# Replacements in a nanobody against a nucleotidyl transferase domain

The target was a polymerase nucleotidyl transferase domain-containing protein from Candidatus Glassbacteria.

Target sequence: MDNRIKRVLAELKVKLTQQYGARLQGVYLFGSYARNEADEESDVDILVVLDRVESYSEAINRSSEAISEISLKYGLTISRVFSTDKQWREDPTLFFLNVREEAIPV

Its site included the acidic D43 and D45, a hydrophobic patch around V81, F95 and F96, and a helix bearing Y56, S57 and I60. All structures and outcomes here were computed, not measured.

Starting nanobody: QVQLQESGGGLVQAGGSLTLSCAVSGLTSSIKTVGWFRQAPGKEREFVAAIILKYGSTYYTDSVKGRFTISRDNAKNTVFLQMNSLKPEDTAVYYCAASRVNIVLGYDKPENYDYWGQGTQVTVSS

The predicted pose of the binder on its target:
């Protein structure tokens, strides 16, 4: 994983911790960067695990400005997916099965 | 802005098939999730199927699993709902809906979708 991506992930962790506080249960990198298959056009895919998600749009909106700032600073696209801790641990769908197999803690 | 236009509805005999199309226009690159909902007369609008375009993940309500398939074209501007083995209970107005976020939680909730089509009638005769 190149040093630019490591800096992106470090900044993401700081901002997400600030925006969600105690709600934040974890941040995980997945997708092509986690599999070491990324190219210049690849998104940085992150899973944001919260203790609860009562409104998906609220969860998205809370971090949108911070994500946009980092995306602009480093010239790359960051894709977010939100889940609950229970979903992260137990959801049997292919999406979560695949993410659990490849995810890297941030 | 994003616009959604459904097509492919109509009258079909029980056991038959239909393919619904949802054409997405406008700021199409902003769309991350597309879903199908339906509403029969006197009933609440209910979730049918959803696809997360980037990841290809698909979701279905239990009553349509094995009979309906949601898919997209390679250009990702059109999403399809292939409906097989249709039953009179499938009679409804079918709505395409789209969201600017990757919905892996609450894809079955209409309030998580930003844009809606006008609907297309599907009528299944007994």
């Amino acid at each position: 994983m190149d040093n630019r991506i490591k800096r992106v992930l470090a900044e993401l962790k700081v901002k997400l911790t600030q925006q969600y506080g105690a709600r934040l249960q974890g941040v995980y990198l997945f997708g092509s960067y986690a599999r070491n298959e990324a190219d210049e056009e690849s998104d940085v895919d992150i899973l944001v695990v919260l203790d609860r998600v009562e409104s998906y749009s609220e969860a998205i909106n809370r971090s949108s400005e911070a994500i946009s700032e980092i995306s602009l600073k480093y010239g790359l696209t960051i894709s977010r997916v939100f889940s609950t801790d229970k979903q992260w641990r137990e959801d049997p769908t292919l999406f979560f099965l695949n993410v659990r197999e490849e995810a890297i803690p941030v | 802005q994003v616009q959604l236009q459904e097509s492919g509805g109509g009258l079909v005999q029980a056991g038959g098939s239909l393919t619904l199309s949802c054409a997405v226009s406008g700021l199409t690159s902003s769309i991350k999730t597309v879903g199908w909902f339906r509403q029969a007369p006197g009933k609440e609008r209910e979730f049918v199927a959803a696809i997360i375009l980037k990841y290809g993940s698909t979701y279905y309500t239990d009553s349509v699993k094995g009979r309906f398939t949601i898919s997209r074209d390679n250009a990702k501007n059109t999403v399809f709902l292939q409906m097989n083995s249709l039953k009179p209970e499938d009679t409804a107005v079918y709505y395409c809906a789209a969201s600017r976020v990757n919905i892996v939680l609450g894809y079955d909730k209409p309030e998580n979708y930003d844009y809606w089509g006008q609907g297309t009638q599907v009528t299944v005769s007994s």

Numbering runs sequentially along each chain, without an antibody scheme. In the starting binder, CDR2 residues K54 and Y55 met the target's acidic pair and hydrophobic patch, respectively. CDR3 residues V101, N102, V104 and L105 spanned the patch and the surface around target Y56.

## S57N+Y59R+N112D

With S57N+Y59R+N112D, predicted binding deteriorated sharply versus the starting design, the initial running best. Binder S57 and Y59 had only grazed target F95, Y59 also T93, and binder N112 had brushed target Y56. No reliable pose emerged, and such light contacts did not explain the loss.

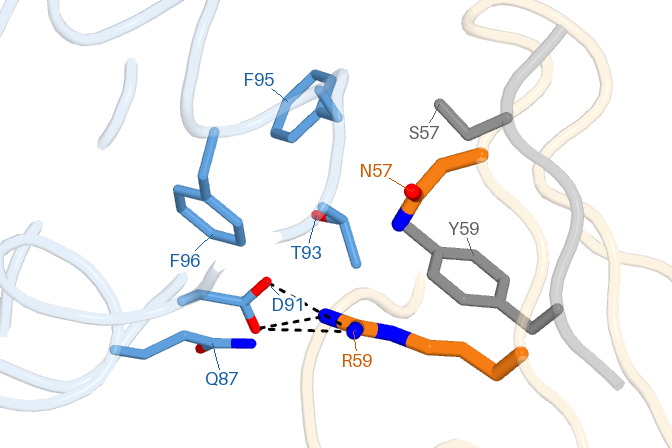
Y59R and S57N near target T93 and F95, with old side chains gray, new ones orange and target residues blue. Dashes in these pictures mark polar contacts in a single prediction; the text follows the consensus of the predictions, so the two can differ.

## Y55S+S57V+L105N

Carrying Y55S+S57V+L105N, the nanobody was predicted to be a much weaker binder than the running best, with no dependable pose. Binder Y55 had packed against target F30, V81 and F95, and L105 against target V53, Y56 and Q87. Small or polar substitutes plausibly covered these surfaces poorly.

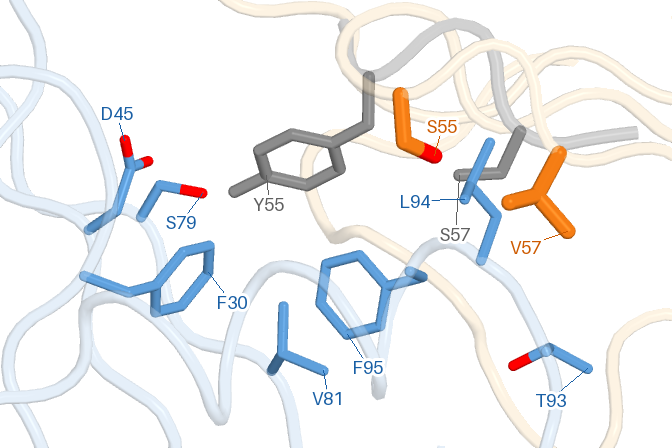
Y55S and S57V near target F30, D45 and F95.

## Y55S

Relative to the running best, Y55S was expected to bind far worse, and its placement was uncertain. Serine kept a hydroxyl but likely could neither replace the ring's packing nor reach target D45, tyrosine's hydrogen-bond partner. This replacement alone could account for the previous candidate's loss.

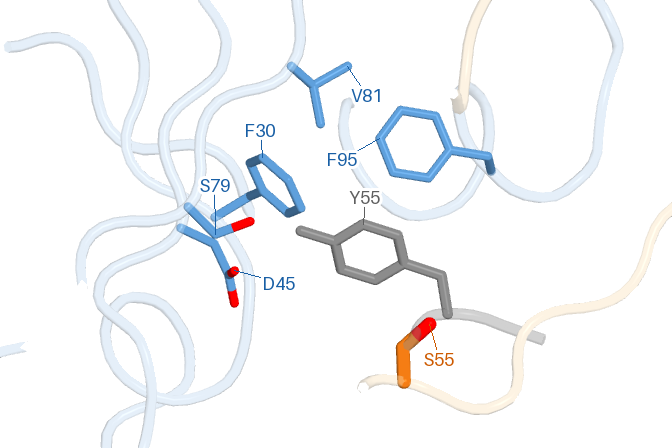
Y55S beside target F30, D45, V81 and F95.

## K54R

With K54R, predicted binding improved over the running best. Arginine retained lysine's salt bridges to target D43 and D45 but stopped packing against S79. Its broad guanidinium group may have suited the carboxylates better, although no new contact explained the gain. K54R was carried forward.

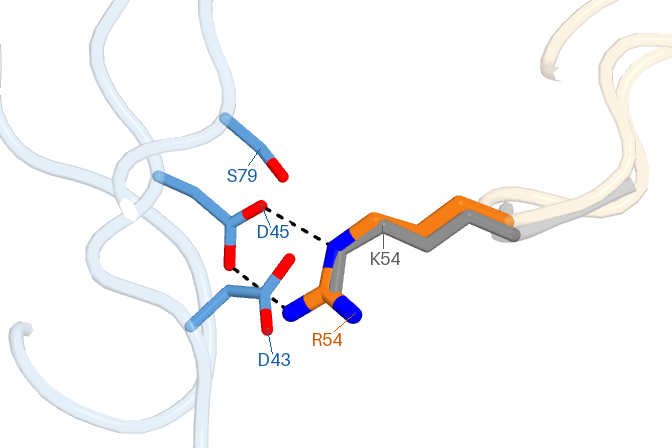
K54R beside target D43, D45 and S79.

## Y55A+V101D+N102D

Carrying Y55A+V101D+N102D, the nanobody was modelled as a stronger binder than the running best. Binder A55 touched only target F95, giving up F30, V81 and D45. Binder D101 kept target I60 but lost Y56. Binder D102 preserved a backbone hydrogen bond to target Y56, lost the bond to R80's backbone, and gained packing on V81 and F95.

Nearby, binder R54 released target D43 and met F95, while binder K32 gained a salt bridge to target D43 and a hydrogen bond to S79. This rearrangement may have compensated for the missing ring, though no single replacement could be credited. All three were carried forward.

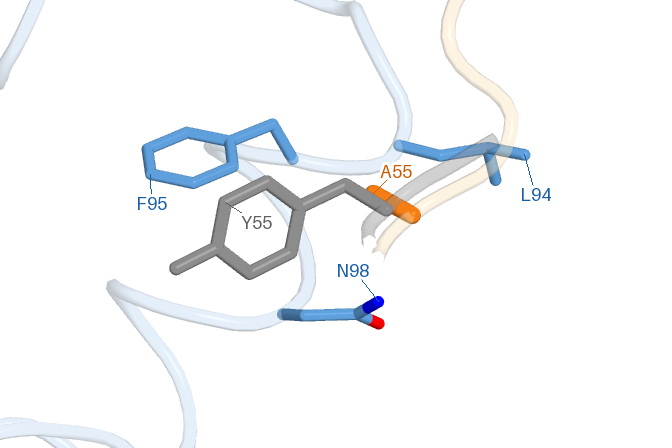
Y55A near target L94, F95 and N98, with the old binder laid onto the new pose.

## S57R+V104Y+E111T

Relative to the running best, S57R+V104Y+E111T was predicted to bind far worse, yielding no credible pose. Binder S57 had been hydrogen-bonding to the backbone of target L94 and F95, and V104 packing against target V81, F95 and F96. Larger residues might have crowded either spot. Binder E111 had scarcely reached target S57.

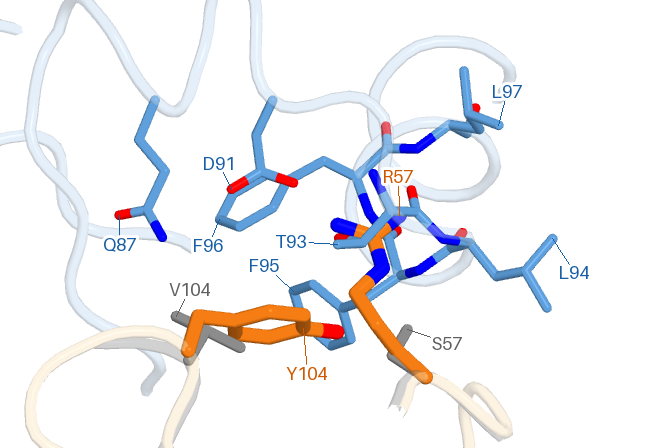
V104Y and S57R near target L94, F95 and F96, laid onto the earlier pose.

## R54H+Y59R

With R54H+Y59R, predicted binding fell steeply versus the running best, and the pose was unresolved. Histidine, shorter and mostly neutral, was unlikely to sustain binder R54's salt bridge to target D45. Binder Y59's packing on target T93 was also at stake.

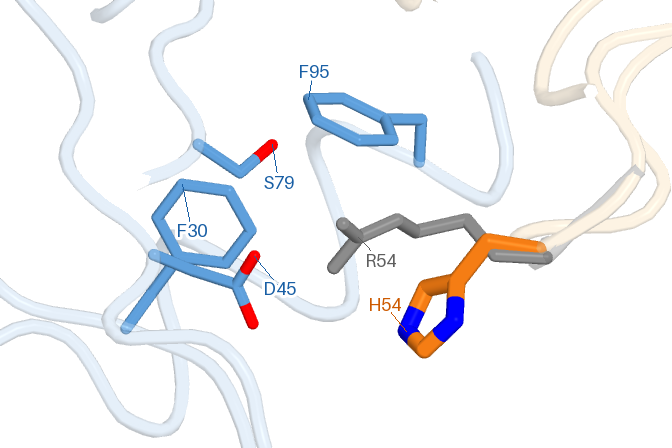
R54H near target D45 and F95, laid onto the earlier pose.

## K32S+I103F

Carrying K32S+I103F, the nanobody was expected to be a much weaker binder than the running best and could not be placed reliably. Serine lacked the charge and reach with which binder K32 had engaged target D43 and S79. Phenylalanine may also have fitted poorly where binder I103 had rested on target Y56.

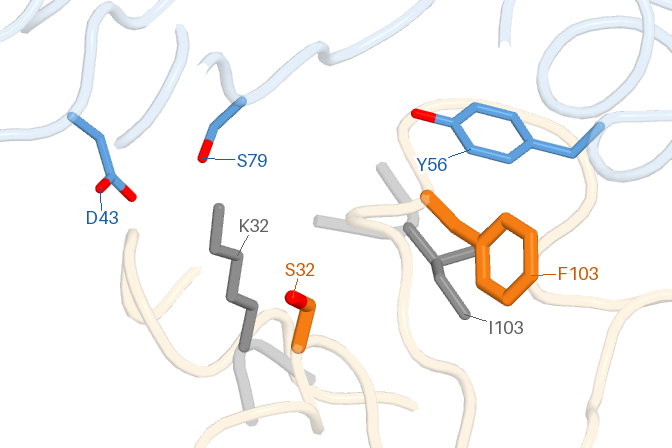
I103F and K32S near target D43, Y56 and S79.

## V104Y

Relative to the running best, V104Y alone was computed to bind far worse, without a trustworthy pose. Valine had nestled among target V81, F95 and F96, with a backbone hydrogen bond to Q87. The space was likely too tight for tyrosine, which could also explain the loss with S57R+V104Y+E111T.

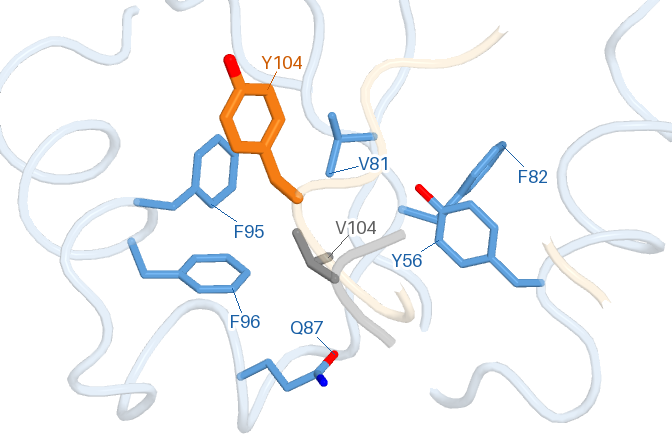
V104Y among target V81, Q87, F95 and F96.

## I52V+I103T+L105Y

With I52V+I103T+L105Y, predicted binding deteriorated greatly versus the running best, and no clear pose formed. Binder I52 had barely met target F95, whereas I103 had packed on target Y56 and L105 on V53 and Y56. Polar threonine or bulky tyrosine may have disturbed that nonpolar fit.

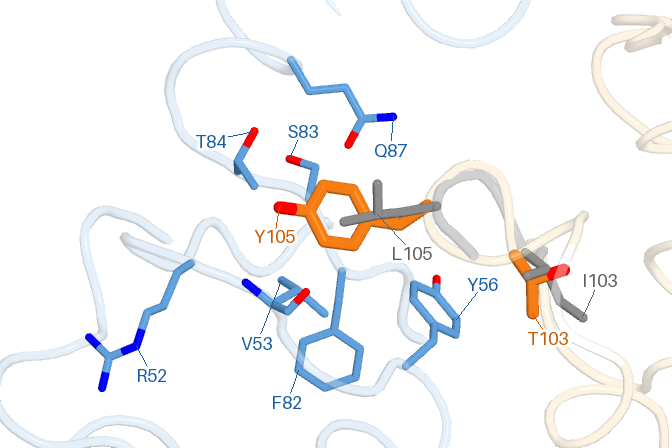
L105Y and I103T near target V53 and Y56, laid onto the earlier pose.

## K32H+R54K+A55Y

Carrying K32H+R54K+A55Y, the nanobody was predicted to be a far weaker binder than the running best. Binder K54 bridged target D43 and D45, and Y55 regained target F30, V81, F95 and D45, much as at the start. However, binder H32 made no lasting contact, binder S57 lost its bonds to the target backbone, and binder D102 left target V81. The restored contacts apparently did not make up for those lost.

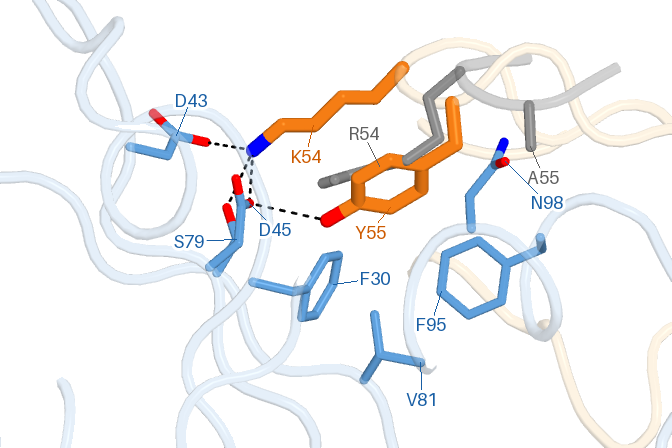
R54K and A55Y near target F30, D43, D45 and F95.

## Y59L

Relative to the running best, Y59L was expected to bind about the same. Leucine only skimmed target T93, where tyrosine had packed, suggesting that this contact contributed little. The running best kept Y59.

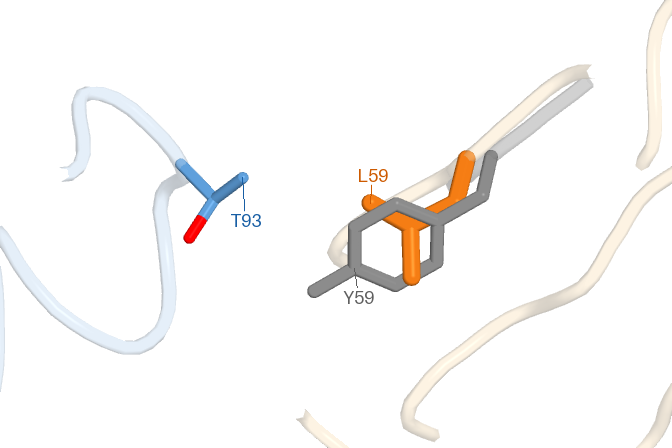
Y59L beside target T93.

## S57I+I103H+N112I

With S57I+I103H+N112I, predicted binding dropped far below the running best, with no settled pose. Isoleucine side chains could not reproduce the hydrogen bonds from binder S57 to the target's L94 and F95 backbone, or from binder N112 to the backbone of target S57. Histidine also made the contact with target Y56 more polar.

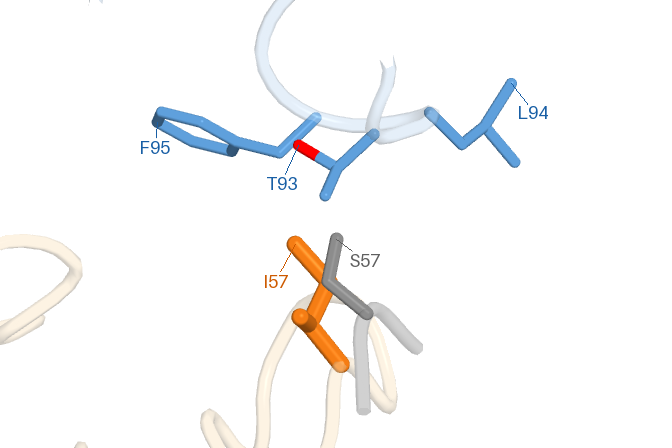
S57I beside target T93, L94 and F95.

## D101L+D102N+I103K

Carrying D101L+D102N+I103K, the nanobody was modelled as a much weaker binder than the running best, and its pose was doubtful. This binder stretch had touched target I60, Y56, V81 and F95. Removing two negative charges and adding a positive one may have unsettled it, though the causes could not be separated.

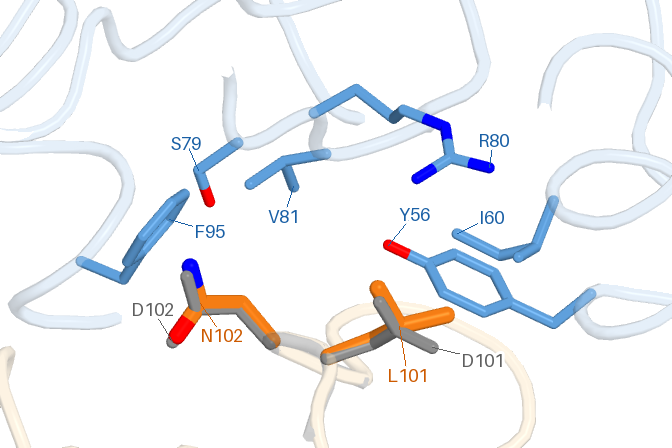
D102N and D101L near target Y56, I60 and V81, laid onto the earlier pose.

## R54P

Relative to the running best, R54P was predicted to bind far worse and gave no convincing pose. Proline could not supply arginine's salt bridge to target D45, was unlikely to match its packing on F95, and may have distorted CDR2.

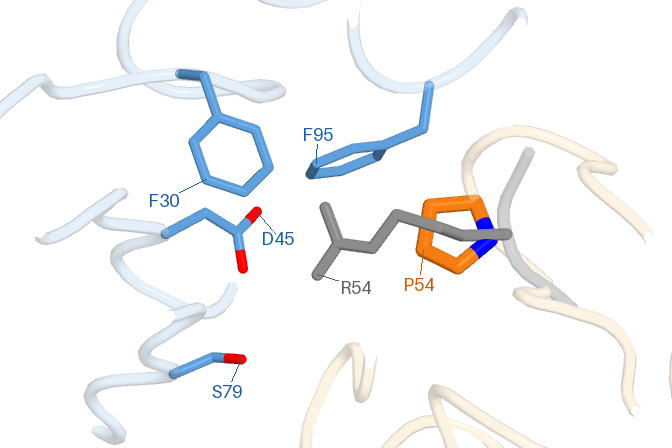
R54P near target D45 and F95.

## D101S+L105Y

With D101S+L105Y, predicted binding deteriorated markedly versus the running best, leaving the pose uncertain. Binder D101 had packed on target I60, and L105 on target V53 and Y56. This second loss involving L105Y suggested crowding by the ring, but that replacement was never tested alone.

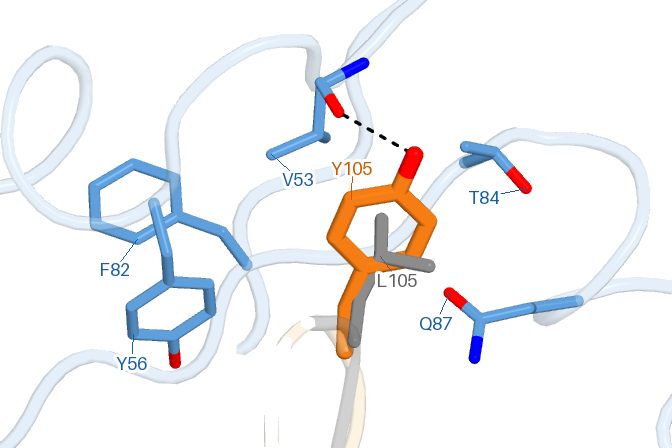
L105Y near target V53, Y56 and Q87.

## D102G

Carrying D102G, the nanobody was expected to be a far weaker binder than the running best, with no reliable placement. Glycine removed the side chain lying against target V81 and F95, and its flexibility may have loosened the backbone hydrogen bond to target Y56.

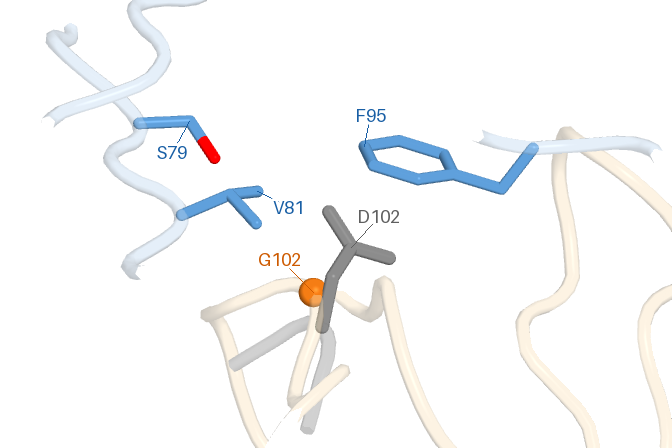
D102G near target S79, V81 and F95.

## A55Y+L105M

Relative to the running best, A55Y+L105M was predicted to bind better. Alanine had touched only target F95. Tyrosine now packed on target L94, F95 and N98 and hydrogen-bonded to R35 and E102, away from its original seat by F30 and D45. Flexible, nonpolar methionine kept leucine's contacts with target V53 and Y56.

Binder V104 gained target Y56 and binder N112 gained a hydrogen bond to target S57, while binder R54 left target F95. Unlike K32H+R54K+A55Y, this candidate retained binder K32 and R54, which may have favored the ring's new position. Neither replacement was isolated, and both were carried forward.

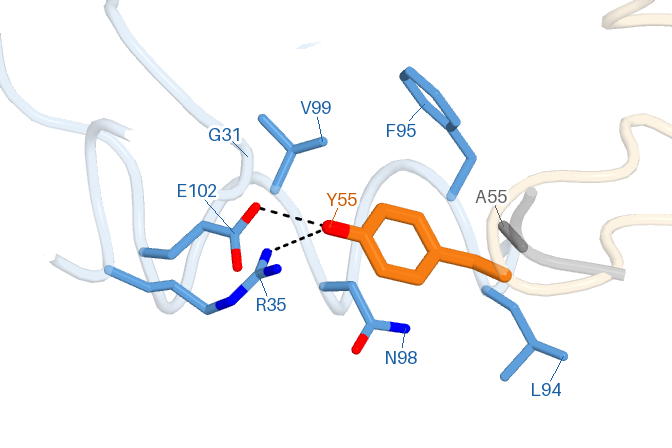
A55Y among target R35, L94, F95, N98 and E102.

## The overall best design

The best design differed from the start by K54R+V101D+N102D+L105M. It was predicted to bind far better, with a confidently modelled interface.

Final nanobody: QVQLQESGGGLVQAGGSLTLSCAVSGLTSSIKTVGWFRQAPGKEREFVAAIILRYGSTYYTDSVKGRFTISRDNAKNTVFLQMNSLKPEDTAVYYCAASRDDIVMGYDKPENYDYWGQGTQVTVSS

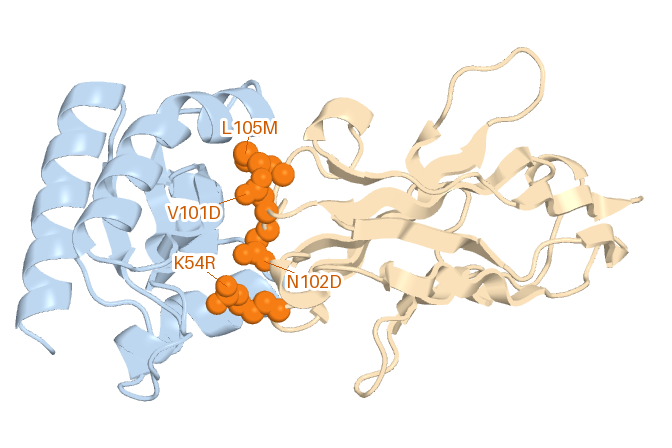
The final complex, with the target pale blue, the binder pale orange and side chains differing from the start as orange spheres.

## What this target wants from a binder

The predictions favored long, positive side chains facing the target's acidic pair: binder K32 at D43 and binder R54 at D45. They also favored compact V104 in the target's V81, F95 and F96 patch, with D102 alongside, D101 against target I60, and methionine or leucine at binder 105 against target V53 and Y56.

Binder Y55 fared best reaching target R35 and E102, though alanine was tolerated alongside D101 and D102. Small, polar binder S57 and N112 supplied hydrogen bonds to the target backbone, and binder 59 accepted tyrosine or leucine.

The clearest replacements to avoid, each predicted to be harmful alone, were V104Y, D102G, R54P and, in the starting design, Y55S. Y59R, L105Y and changes at binder 32, 57 or 103 appeared only in losing combinations, so the case against them was less direct.